Mutating a nanobody against a phage head closure protein

The target is a phage head closure protein from Bacillota: MSKVTFDQVIELVGDVEYIMDDEFNELAIEDKVEVFCNVKSVNRIDFYNAGNVGLKPSLIITMHNFEYNGEKQIIFDGNKFEVLKTYMSGDLIELMVGDKIGT

The starting nanobody, numbered sequentially and not by an antibody scheme, is: QVQLVETGGGLVQAGGSLRLSCATSGFTFSRYIMGWYRQAPGKERELVASINNLLVAYYADSVKGRFTISRDNAKNTISLEMNSLKPDDTAVYYCNILRPYGPPLDNWGQGTQVTVSS

All structures and binding effects described here come from computation, not from experiment.

The first step makes Y32I in the nanobody's CDR1. The starting design has no reliable pose, so the tyrosine has no known partners. The mutant ranks lower and is dropped. Its pose is also uncertain, leaving no contacts to explain the result.

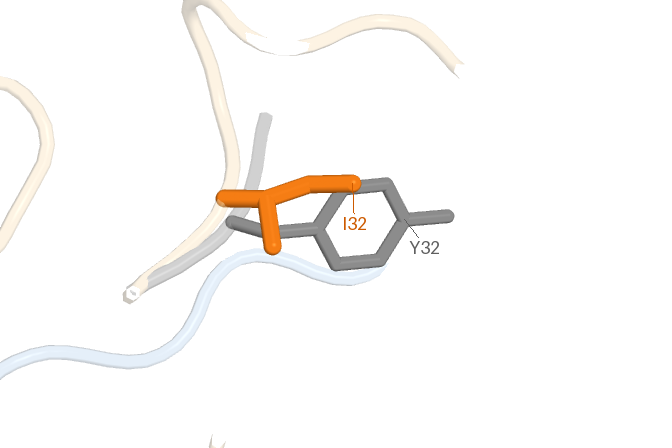
Y32I, with the old side chain gray and the new one orange; target residues, blue in close-ups, are too distant to appear here. Each close-up shows one of several predicted models, with close polar atoms joined by dashes; some don't hold up in repeat predictions, and the text doesn't count them.

Step 2 returns to the starting design and tries L54Y in CDR2, replacing a leucine of unknown contacts with an aromatic ring bearing a hydroxyl. This is predicted to be harmful, and the nanobody's position stays unresolved.

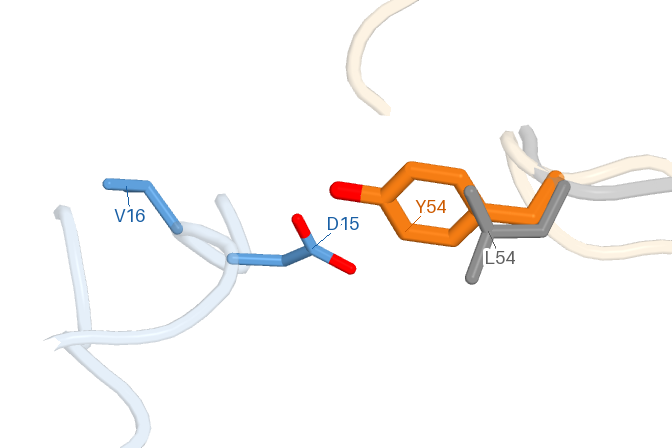
L54Y near target D15 and V16.

Step 3, I33L in CDR1, moves the branch point of a hydrophobic side chain whose partners are likewise undefined. By the model, binding becomes less likely. No dependable pose emerges to show why.

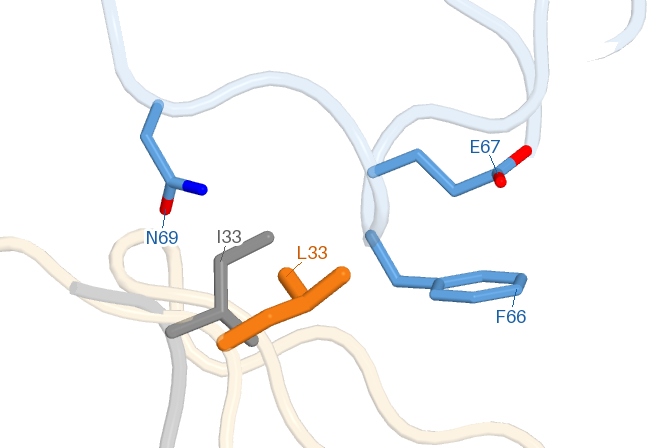
I33L near target F66, E67 and N69.

In step 4, N52M trades a short polar CDR2 residue, again without assigned contacts, for a longer nonpolar one. The design ranks lower and still cannot be placed reliably, so asparagine stays.

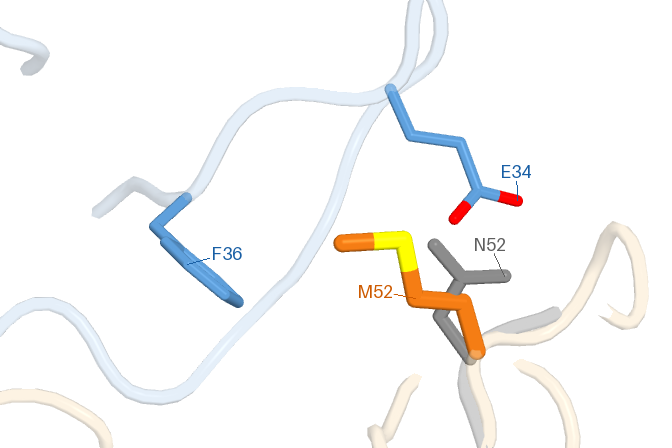
N52M near target E34 and F36.

Step 5 revisits the unplaced CDR2 leucine with L54F. The mutation is predicted to be helpful, and this design becomes the parent for further changes. A pose now emerges, with binder F54 lying against target loop residues N69 and G70. A flat ring may suit the backbone exposed around a glycine. Since tyrosine ranked lower, the site appears to prefer that ring without a hydroxyl.

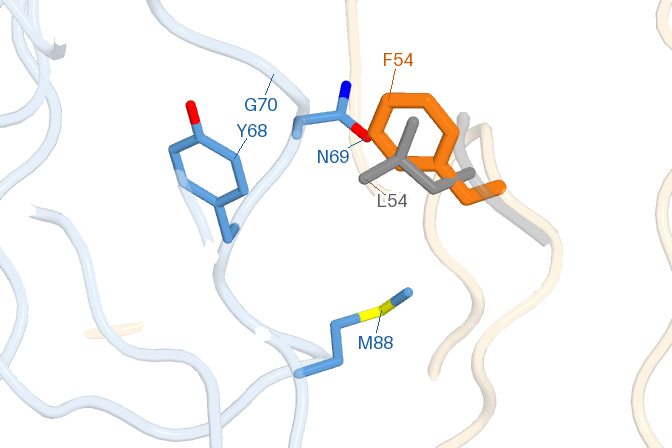
L54F with target Y68, N69, G70 and M88.

Step 6 combines F27Y and I33L in CDR1 with Y101R in CDR3. In the parent, F27 grazes target E17 and I19, I33 rests on target E67 and N69, and Y101 on target E34 and F36. The combination ranks far lower and loses its defined pose. I33L was unfavorable in the starting design, but the blame here cannot be divided.

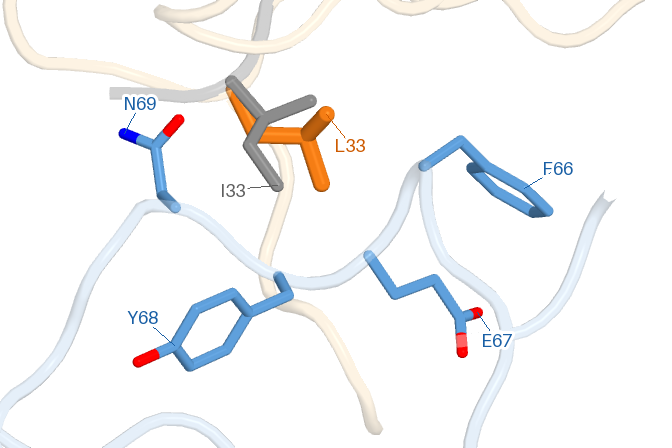
I33L with target F66, E67, Y68 and N69.

Step 7 makes G26H in CDR1 and I97V and P100Y in CDR3. Binder G26 just reaches target I19, I97 has no consistent partner, and P100 sits against target V33, V35 and E67. Together they are predicted to be harmful. Binder H26 meets target D21 and hydrogen-bonds to D22, Y100 lies on target F66 and E67, and binder Y101 picks up target V35. These gains may not repay the loss of proline's fit against the valines, though no single mutation is isolated.

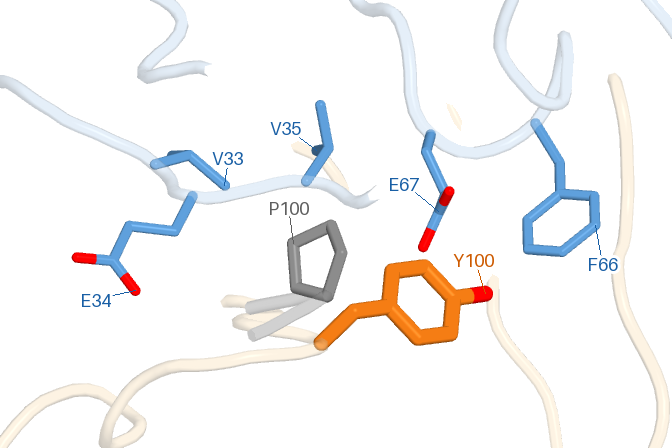
P100Y with target V33, E34, V35, F66 and E67.

Step 8 brings together F54W and V56E in CDR2 and R99H in CDR3. The parent's F54 covers target N69 and G70, its V56 touches target N65 and F66, and its R99 forms a salt bridge with target E30. The model finds the mutant far less likely to bind and cannot settle its position. A larger ring, a charge beside target F66 or the removal of the salt bridge could each contribute.

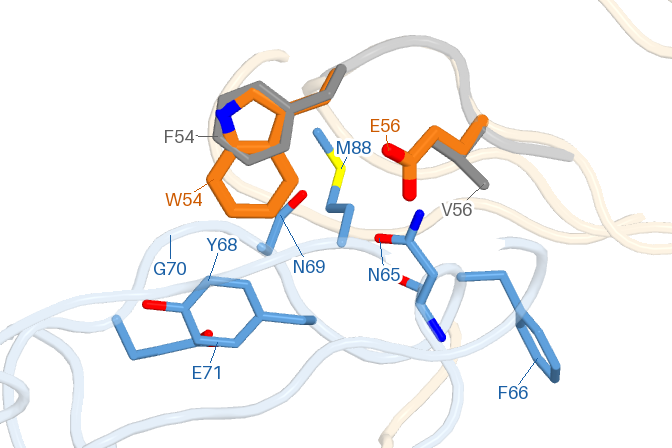
F54W and V56E with target residues including N65, F66, N69 and G70.

Step 9 tests P100Y alone, again removing the proline that contacts target V33, V35 and E67. It ranks far lower, with no trustworthy pose. The bulky, rigid ring probably fits poorly here, and the companion mutations in step 7 may have softened its effect.

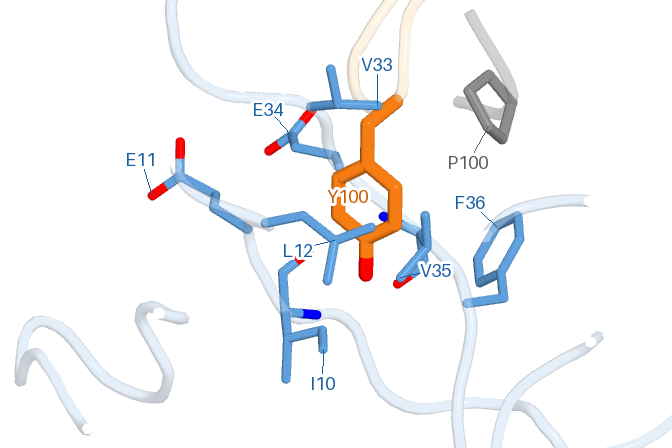
P100Y with target residues including V33, E34, V35 and F36.

Step 10, S30T, adds a methyl group to a CDR1 serine that only brushes target N69. The change is predicted to be harmless but brings no clear gain, so the parent keeps serine. Threonine makes the same glancing contact, suggesting a peripheral position.

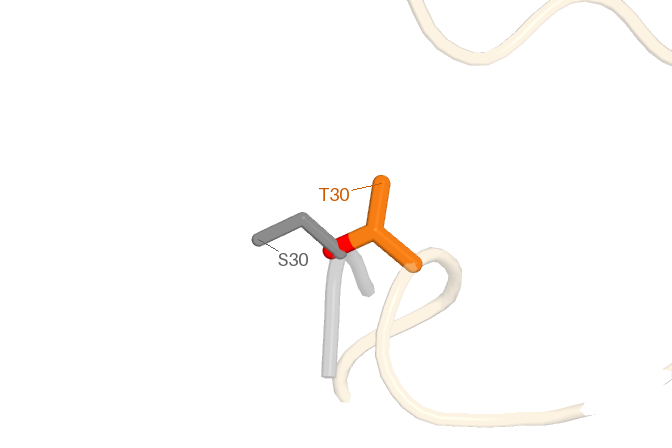
S30T, with no target residue near enough to draw.

Step 11 makes N53S in CDR2, where asparagine uses only its backbone to hydrogen-bond to target N69. The mutant ranks higher and becomes the parent, carrying both N53S and L54F. Serine keeps the backbone bond and also reaches N69 with its side chain, probably because the short hydroxyl is better placed than the amide. Elsewhere, binder V2 forms a backbone-to-backbone hydrogen bond with target M20, and binder Y101 and L105 meet target V35 and I19, respectively. The whole nanobody seems to seat more closely.

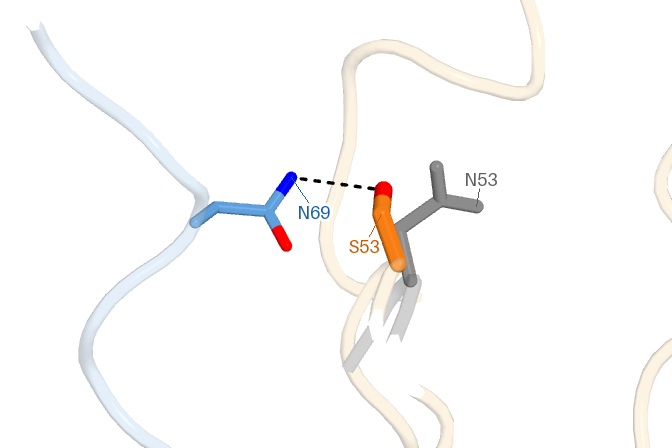
N53S beside target N69.

Step 12 combines F27Y, T28Y and I97V. Binder F27 lightly touches target E17 and I19, and binder I97 now skims target I29. In CDR1, T28 hydrogen-bonds to target E17 through both backbone and side chain. The set is predicted to be very harmful, and the pose becomes uncertain. Losing threonine's compact hydroxyl is a plausible cause, but it is not tested separately.

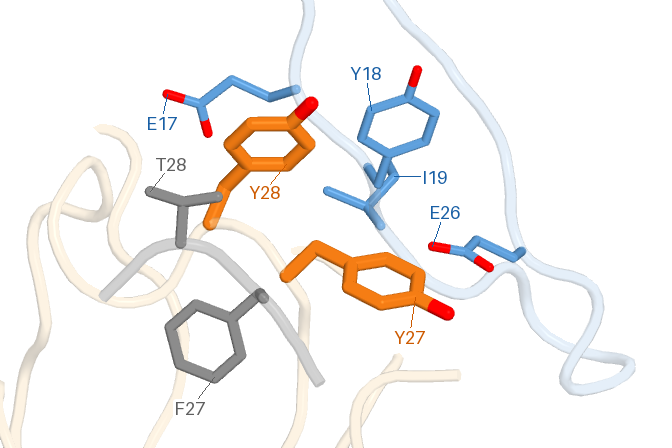
T28Y and F27Y with target E17, Y18, I19 and E26.

Step 13, R31I, replaces a CDR1 arginine that forms a salt bridge with target E17 and a backbone hydrogen bond to target N69. Binding is less likely, by the model. Isoleucine retains only the backbone bond, and the contacts that binder V2, Y101 and L105 gained in step 11 disappear. The charge pair may help hold the wider interface in place.

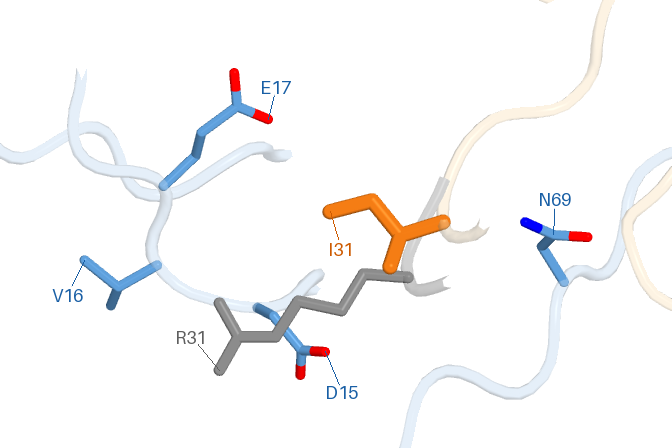
R31I with target D15, V16, E17 and N69.

Step 14 makes Y32R next door, where the tyrosine hydrogen-bonds to target E17 and leans on target I29. This design ranks far lower. Arginine forms a salt bridge with E17 and still touches I29, yet binder Y101 loses target V35 and binder L105 loses target I19. Isoleucine also ranked lower here, so tyrosine's combination of ring and hydroxyl may matter more than charge or hydrophobicity alone.

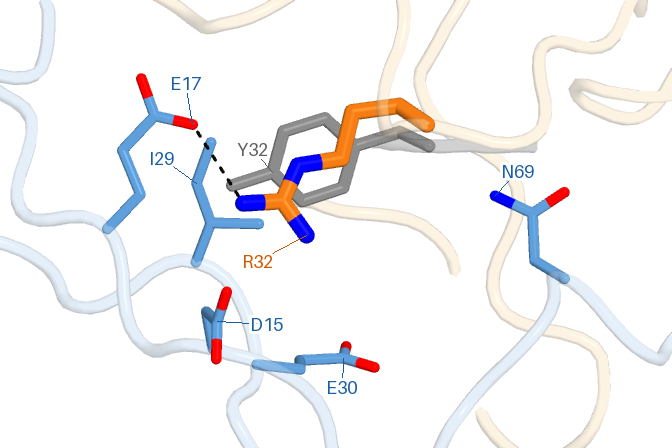
Y32R with target D15, E17, I29, E30 and N69.

Step 15 tries P100M, at a proline that now contacts target V33 and E67. The mutation is predicted to be helpful and joins the parent. Methionine exchanges those contacts for one with target F66, in a helix. Its slim, flexible chain may reach that aromatic surface without the crowding that tyrosine could cause.

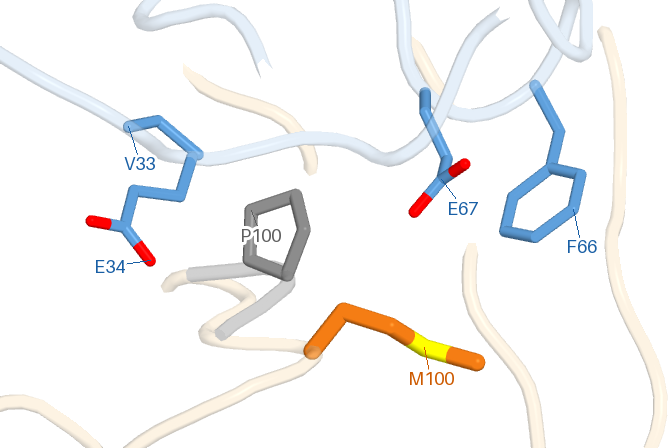
P100M with target V33, E34, F66 and E67.

Step 16, Y101S, shrinks a CDR3 tyrosine that rests on target F36 and hydrogen-bonds to target E67. The result ranks below the parent. Serine bonds to the backbone of target E34, binder M100 shifts from target F66 to V33, binder L105 gains target I29, and binder Q1 loses target F24. The new contacts apparently fail to make up for the lost aromatic packing.

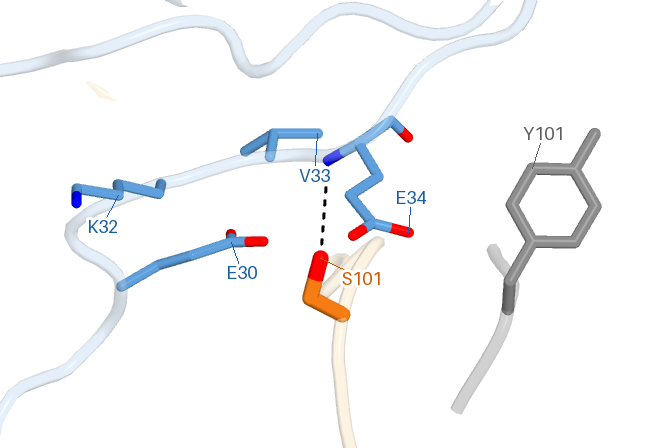
Y101S with target E30, K32, V33 and E34.

Step 17 changes CDR3 with L98N, M100P and Y101S. The parent's L98 has no stable target contact, its M100 touches target F66, and its Y101 engages target F36 and E67. By the model this design is more likely to bind, and it becomes the parent. The restored proline nestles against target V33, V35 and E67, while serine touches target E34 and bonds to its backbone. Binder R99 gains a hydrogen bond to the backbone of target E30, and binder L105 reaches target I29. Binder N98 still has no steady partner. Serine may work better beside proline, or asparagine may reshape the loop, but the credit belongs to the combination.

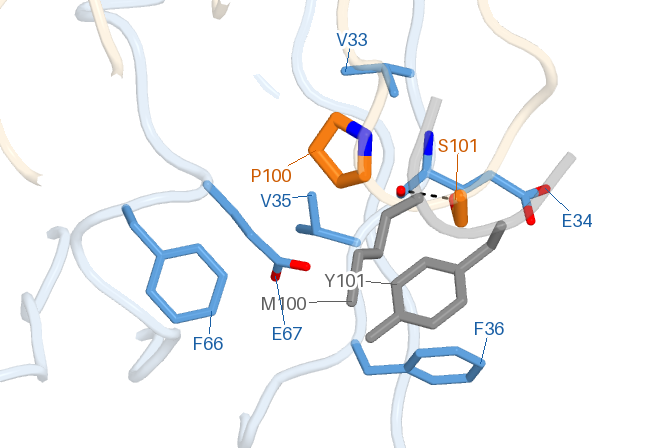
M100P and Y101S with target V33, E34, V35, F36, F66 and E67.

Step 18 makes L105F in CDR3, where leucine fills a hydrophobic patch of target I19, L27 and I29. The mutation is predicted to be harmful. Phenylalanine keeps I19 and I29 but misses L27, and binder Q1 loses target M20. A branched chain seems to match this patch better than a flat ring.

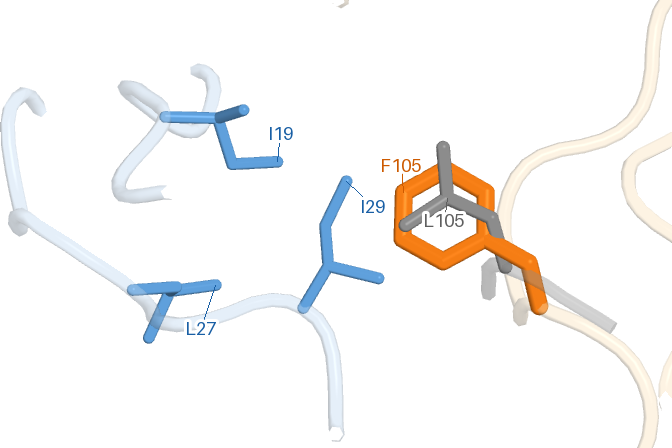
L105F with target I19, L27 and I29.

The best design is that of step 17, which differs from the start by N53S, L54F, L98N and Y101S. It ranks far higher than the starting nanobody, and its interface is predicted with confidence.

Its sequence is: QVQLVETGGGLVQAGGSLRLSCATSGFTFSRYIMGWYRQAPGKERELVASINSFLVAYYADSVKGRFTISRDNAKNTISLEMNSLKPDDTAVYYCNINRPSGPPLDNWGQGTQVTVSS

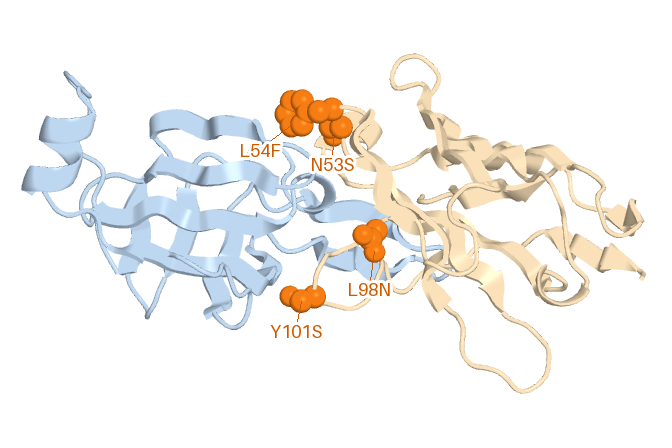
The final complex, with the target pale blue, the nanobody pale orange and side chains that differ from the start as orange spheres.

Against this target, the predictions favor a binder that surrounds target E17 with polar partners from CDR1: a small hydroxyl at T28, a positive charge at R31 and a hydroxyl-bearing ring at Y32. Around target N69 and G70, they favor binder I33, a short hydrogen-bonding S53 and a plain aromatic F54. Binder N52 bonds to the target backbone nearby, while binder V56 and Y58 cover target F66.

In CDR3, the model prefers P100 against target V33 and V35, with binder R99 and S101 bonding to target backbone, although serine is favored only in the company of N98 and P100. Methionine at 100 is an alternative beside Y101. Aliphatic side chains at binder L105 and V2 suit the patch around target I19. The predictions argue against tyrosine at binder positions 54 and 100, phenylalanine at 105, isoleucine at 31, and trading Y32 for arginine, even though that adds a salt bridge.